Scientist: The target is a YgiT-type zinc finger domain-containing protein from unclassified Bacteroidota.

Target sequence: MNGPTTSRNDADSSAACPYCPVGTLKPGTTTEVYERGGVTLVVKDIPAEVCWACGEAVTTEETVGRLEEMIAETERGGMGTGVRHFEPTTSASPAAA

Starting antibody Fv, with heavy (HC) and light (LC) chains each numbered sequentially: VH: EVQLVESGGGLVQPGGSLRLSCAASGFISSYDVIHWVRQAPGKGLEWVASIYRKDGSTSYADSVKGRFTISADTSKNTAYLQMNSLRAEDTAVYYCARSNRLSERGLYFPYWGQGTLVTVSS VL: DIQMTQSPSSLSASVGDRVTITCRASQSIGNNLAWYQQKPGKAPKLLIYSASRLYSGVPSRFSGSRSGTDFTLTISSLQPEDFATYYCQQVTGYTSTFGQGTKVEIK

Colleague: Every structure and binding outcome discussed here is a computational prediction, not a measurement.

Scientist: HC L107, in CDR-H3, rests against target Y19. I claim L107K makes a better binder than the starting design. Agree or disagree?

Colleague: Agree, it is predicted to bind better, and it becomes the reference. The lysine makes no steady contact, although HC E104 no longer sits close to the like-charged target E61. Positive charge may suit this acidic surface, but the contacts give no firm explanation.

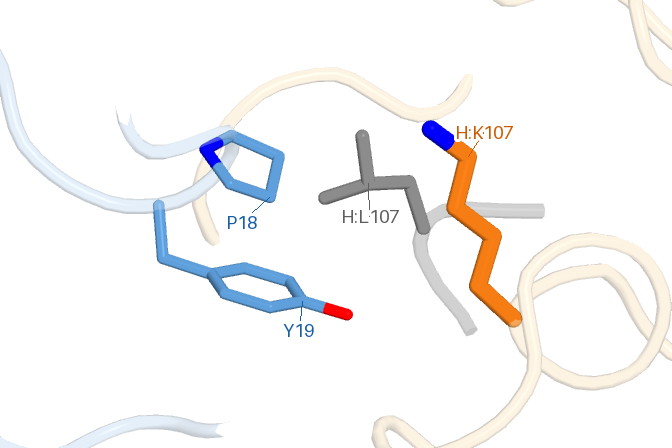
HC L107K near target P18 and Y19, with the old side chain gray, the new one orange and target residues blue. Here and below, any dashes link polar atoms that lie close in one sampled model; the text goes by what most predictions agree on, which may be fewer bonds.

Scientist: HC G26, in CDR-H1, grazes target E35, R36 and E75. Is G26D an upgrade?

Colleague: No, the prediction is a sideways move, so the reference stands. The aspartate only brushes R36, and HC R105 loses a salt bridge to target E68. This position seems too peripheral for the acid to matter much.

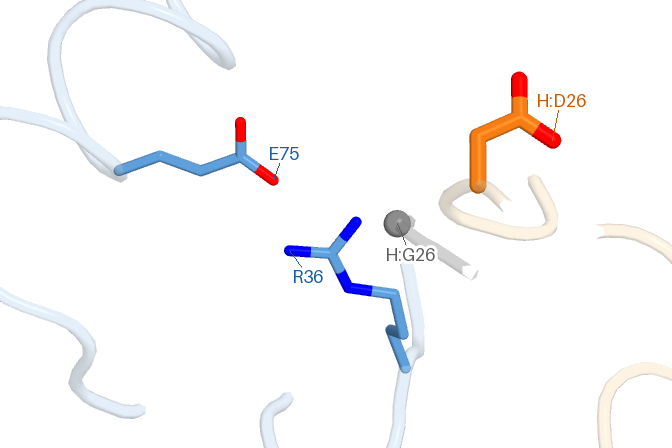
HC G26D with target R36 and E75.

Scientist: Nearby, HC I28 forms a backbone-to-backbone hydrogen bond with target E35. Any binding penalty from I28S?

Colleague: Yes, a large predicted penalty. The bond survives, but the pose shifts and HC R105 loses its bridge to target E68. Isoleucine's bulk may help shape the loop.

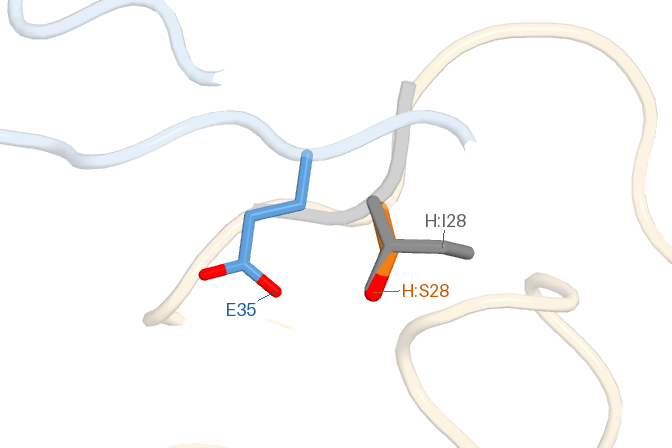
HC I28S with target E35.

Scientist: LC Y49, a framework residue, lightly touches target E61. True or false: Y49A would favor binding.

Colleague: False; it is expected to disfavor binding strongly. Alanine makes no lasting contact, the pose moves, and HC R105 loses its salt bridges to target E61 and E68. The ring may support CDR-H3 from the side.

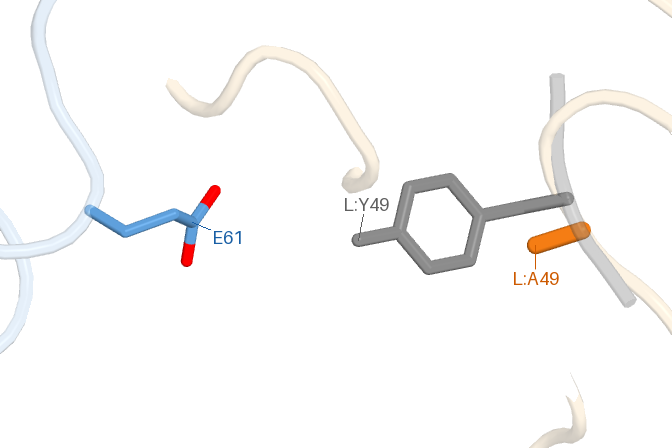
LC Y49A with target E61.

Scientist: HC S29, in CDR-H1, hydrogen-bonds to target E32 and packs against it and Y34. Suppose I say S29D beats the reference?

Colleague: I disagree; predicted binding is far worse, and no reliable complex emerges. Aspartate would put a negative charge beside E32, which probably repels it.

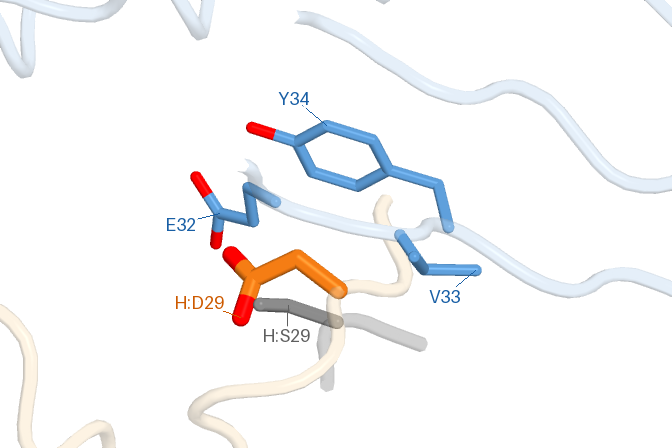
HC S29D laid onto the earlier design's pose, with target E32, V33 and Y34.

Scientist: HC F27, in the same loop, lies against target Y34, E35, R36, V39, I71 and E75. Is F27N an upgrade?

Colleague: No, a steep predicted downgrade, with no trustworthy pose. The phenyl ring covers a partly hydrophobic patch between strand and helix, which a small polar amide is unlikely to fill.

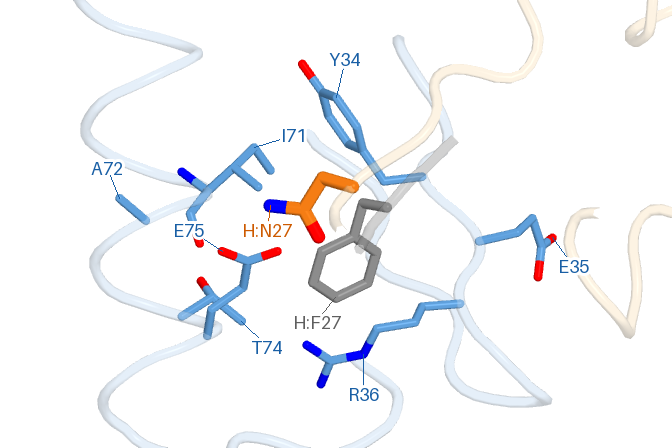
HC F27N laid onto the earlier design's pose, with target residues including Y34, R36 and I71.

Scientist: HC R105, in CDR-H3, packs against target E61 and forms salt bridges with E61 and E68. Does R105I carry a penalty?

Colleague: Yes, a heavy one in the prediction, which cannot place the antibody with confidence. Isoleucine offers those carboxylates neither charge nor a side-chain hydrogen bond, a likely cause.

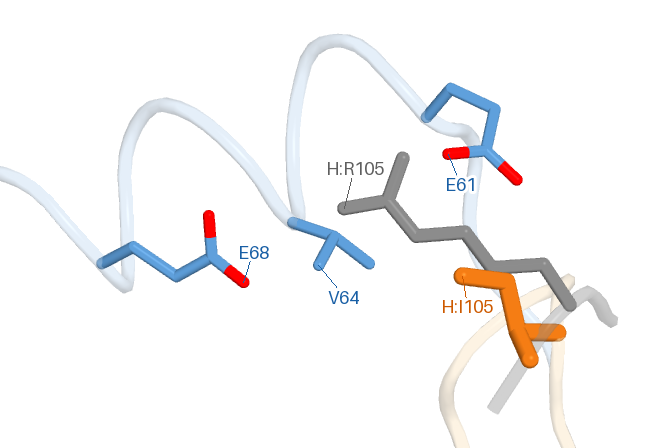
HC R105I laid onto the earlier design's pose, with target E61, V64 and E68.

Scientist: Back to HC S29, with its contacts to target E32 and Y34. True or false: S29L would favor binding.

Colleague: False; modelled binding is far worse. Leucine still packs against both but loses the hydrogen bond. HC S30, R101 and E104 gain polar contacts, while HC F27 slips off target E35 and V39 and HC R105 loses target E68. The larger side chain may crowd the loop.

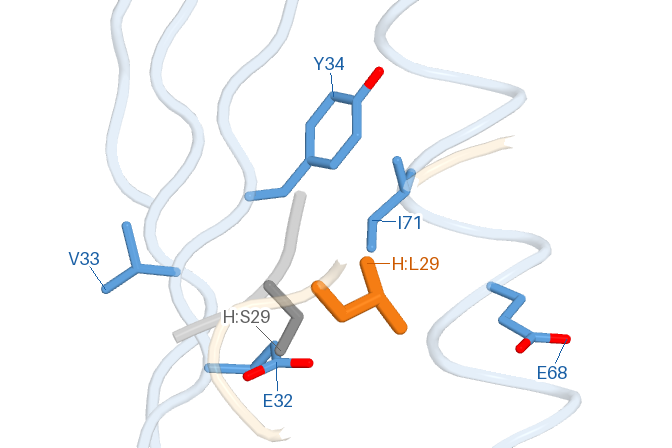
HC S29L with target residues including E32, Y34 and I71.

Scientist: Next door, HC S30 packs against target V33 and hydrogen-bonds to its backbone through both main chain and side chain. My claim is that S30R binds better.

Colleague: Agreed, it is predicted to, and it joins L107K in the reference. Arginine keeps the packing and main-chain bond to V33 and reaches the backbone of target T31. HC K54 gains a salt bridge to target E56, HC L102 meets target E32, and HC K107 bonds to the backbone of target P18. HC S29 stops packing on E32 and HC R105 loses target E68, but a long, positive side chain apparently suits this acidic strand.

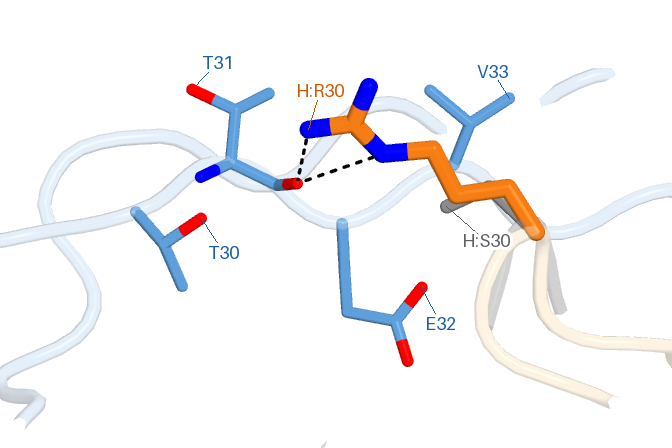
HC S30R with target T30, T31, E32 and V33.

Scientist: HC G26 skims target E35 and R36, while LC Y94, in CDR-L3, hydrogen-bonds to the backbone of target Y19. Is HC G26E + LC Y94F an upgrade?

Colleague: No, a large predicted downgrade. The glutamate hardly touches the target, and the phenylalanine packs against Y19 without the bond. HC R105 regains target E68, but HC F27 loses target I71 and HC K107 its bond to target P18. The missing hydroxyl or the added acid could be responsible; this design cannot separate them.

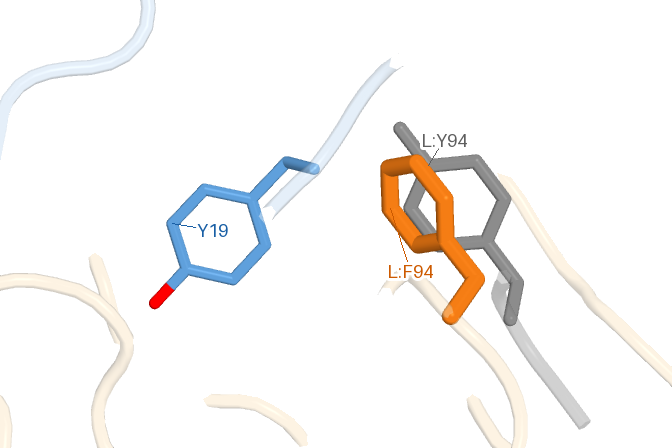
LC Y94F with target Y19.

Scientist: HC Y31, in CDR-H1, hydrogen-bonds to target T30 and packs against E32. HC G106, in CDR-H3, grazes target Y19. Any penalty from Y31F + G106P?

Colleague: Yes, a severe computed penalty, without a dependable pose. Phenylalanine lacks the hydroxyl, and proline restricts a backbone that glycine leaves flexible. Either or both might be the cause.

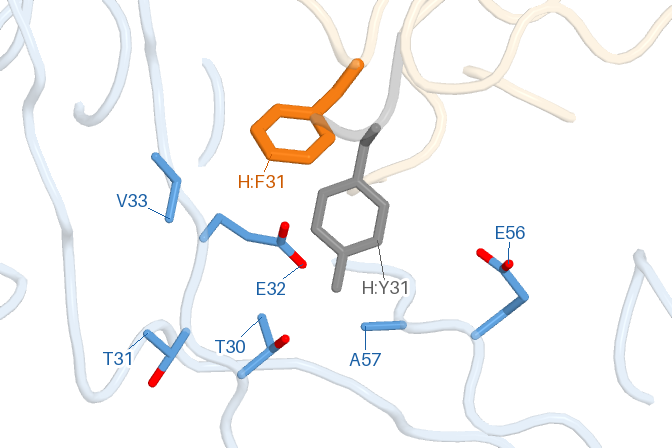
HC Y31F with target residues including T30, E32 and E56.

Scientist: In this reference, HC R105 packs against target E61 and forms a salt bridge with it. True or false: R105Y would favor binding.

Colleague: False; predicted binding falls sharply, and the pose is uncertain. Tyrosine can donate a hydrogen bond, but its rigid ring may not present it to E61. Like isoleucine, it may be too bulky and hydrophobic here.

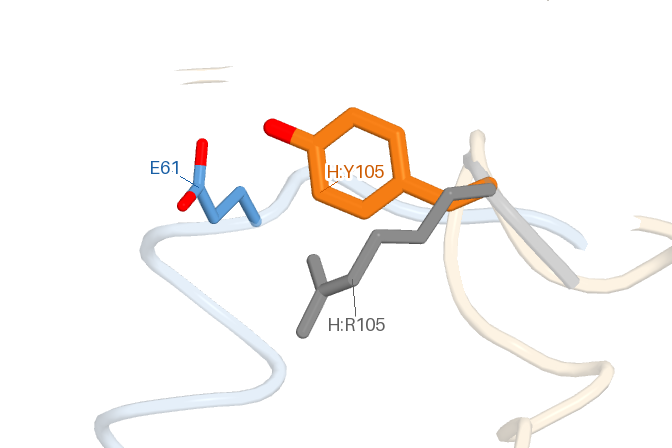
HC R105Y with target E61.

Scientist: HC S29 still bonds to target E32 and leans on Y34. I propose that S29E is a better binder.

Colleague: I disagree; it is predicted to be much worse, with no convincing pose. Glutamate probably brings the same repulsion from E32 as aspartate, along with extra bulk.

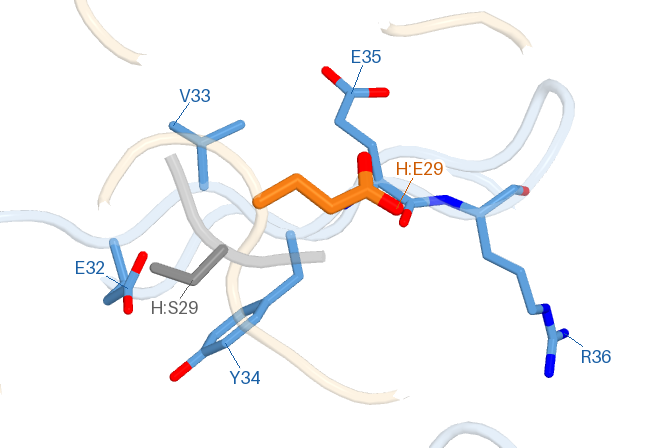
HC S29E laid onto the earlier design's pose, with target residues including E32 and Y34.

Scientist: HC K107 now packs against target P18 and Y19 and bonds to the P18 backbone. Is K107R an upgrade?

Colleague: No, it is predicted to be about level, so lysine stays. Arginine keeps the packing but drops the bond. Salt bridges appear from HC R53 to target E35 and from LC R66 to target D12, and LC G93 makes a backbone bond with P18, while HC R105 loses its bridge to target E61. The gains and losses seem to cancel.

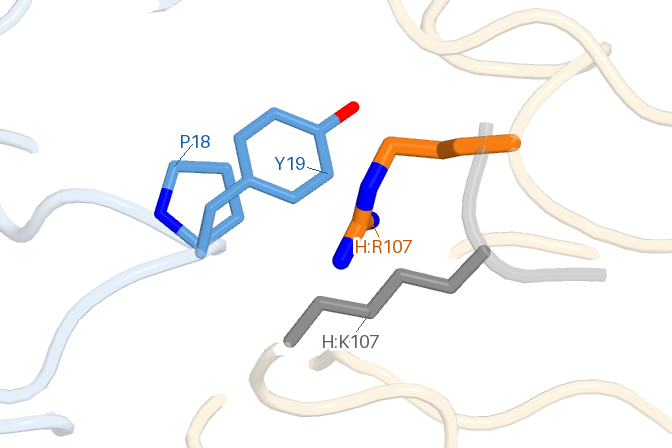
HC K107R with target P18 and Y19.

Scientist: Again take HC S29, touching target E32 and Y34. Is there a penalty from S29I?

Colleague: Yes, a large predicted one, and the complex has no reliable pose. With aspartate, glutamate and leucine also faring badly, charge cannot be the whole story. The site probably needs something small.

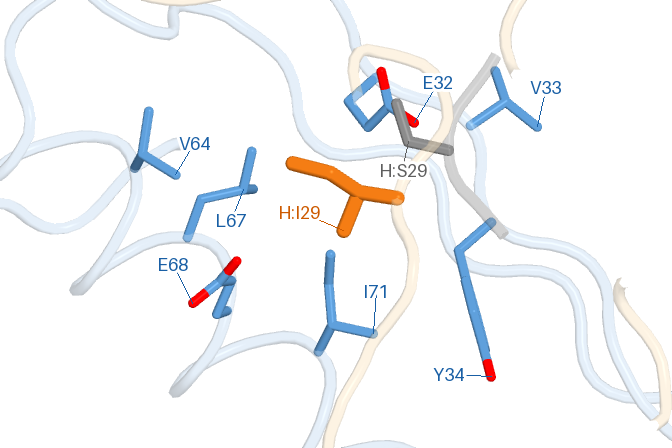
HC S29I with target residues including E32, Y34 and I71.

Scientist: HC Y52, in CDR-H2, packs against target E56 and hydrogen-bonds to it. True or false: Y52L would favor binding.

Colleague: False; it is expected to weaken binding greatly, leaving the pose unresolved. Leucine has neither the flat ring nor the hydroxyl, and E56 may need both.

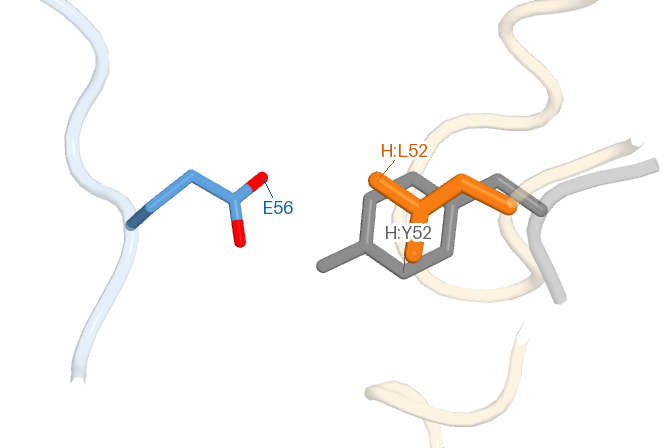
HC Y52L with target E56.

Scientist: HC Y31 bonds to target T30 and packs against E32, and HC R105 has its packing and salt bridge with target E61. I claim Y31R + R105N binds better than the reference.

Colleague: Agreed, it is predicted to, and it becomes the reference. HC R31 trades the T30 bond for salt bridges to target E32 and E56 and a bond to the A57 backbone, while still packing on E32. HC N105 packs against E61 and hydrogen-bonds to it. HC L102 reaches target V64 and HC E104 bonds to the backbone of target T59 and E61, though HC S29 loses its bond to E32. Arginine plausibly suits the pair of acids, and a compact amide may satisfy E61, but neither mutation can be credited alone.

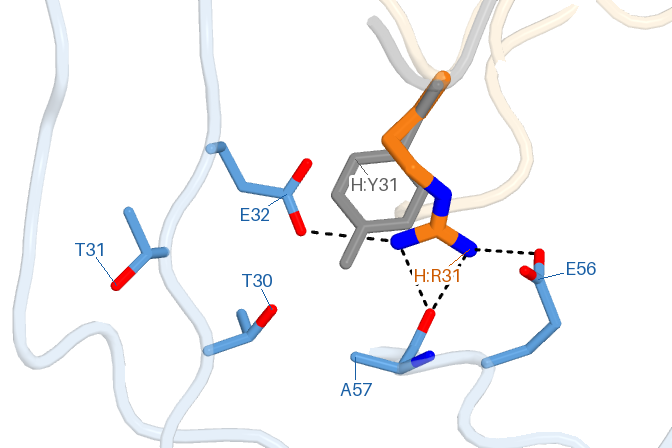
HC Y31R with target T30, T31, E32, E56 and A57.

Scientist: Which design is best overall?

Colleague: That one, HC S30R + Y31R + R105N + L107K. It has a confidently modelled interface and is predicted to bind far better than the start.

Its sequence is: VH: EVQLVESGGGLVQPGGSLRLSCAASGFISRRDVIHWVRQAPGKGLEWVASIYRKDGSTSYADSVKGRFTISADTSKNTAYLQMNSLRAEDTAVYYCARSNRLSENGKYFPYWGQGTLVTVSS VL: DIQMTQSPSSLSASVGDRVTITCRASQSIGNNLAWYQQKPGKAPKLLIYSASRLYSGVPSRFSGSRSGTDFTLTISSLQPEDFATYYCQQVTGYTSTFGQGTKVEIK

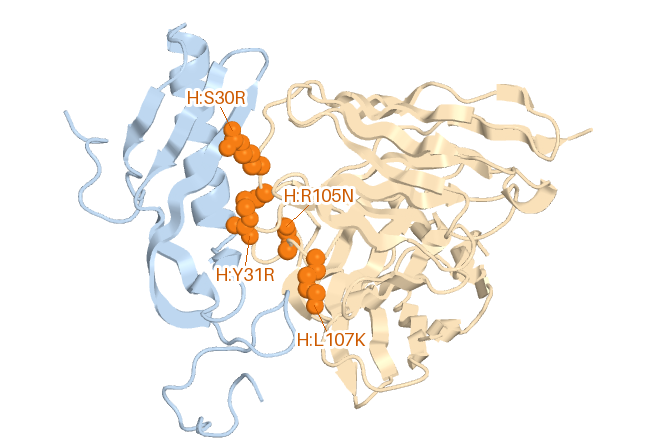
The whole final complex, with the target pale blue, the binder pale orange and side chains that differ from the start as orange spheres.

Scientist: So what does this target want from a binder?

Colleague: The predictions favor positive charge and hydrogen-bond donors facing its acids. In the best design, HC R30 pairs with target E35, HC R31 with target E32 and E56, and HC K54 and R101 also with E56, where HC Y52 adds its ring and hydroxyl. Target E61 takes hydrogen bonds from HC N105 and LC Y49, and either lysine or arginine serves at HC 107, beside target P18 and Y19.

Those contacts surround a base of backbone pairing and packing. HC I28 and R30 pair with the target strand at E35 and V33, HC F27 covers target Y34 and I71, and hydrophobic HC L102 lies along target A57 to T59 and against V64.

The predictions favor keeping serine at HC 29 and avoiding acidic or larger side chains there. They also weigh against isoleucine or tyrosine at HC 105, shrinking HC I28, and removing the rings of HC F27, HC Y52 or LC Y49.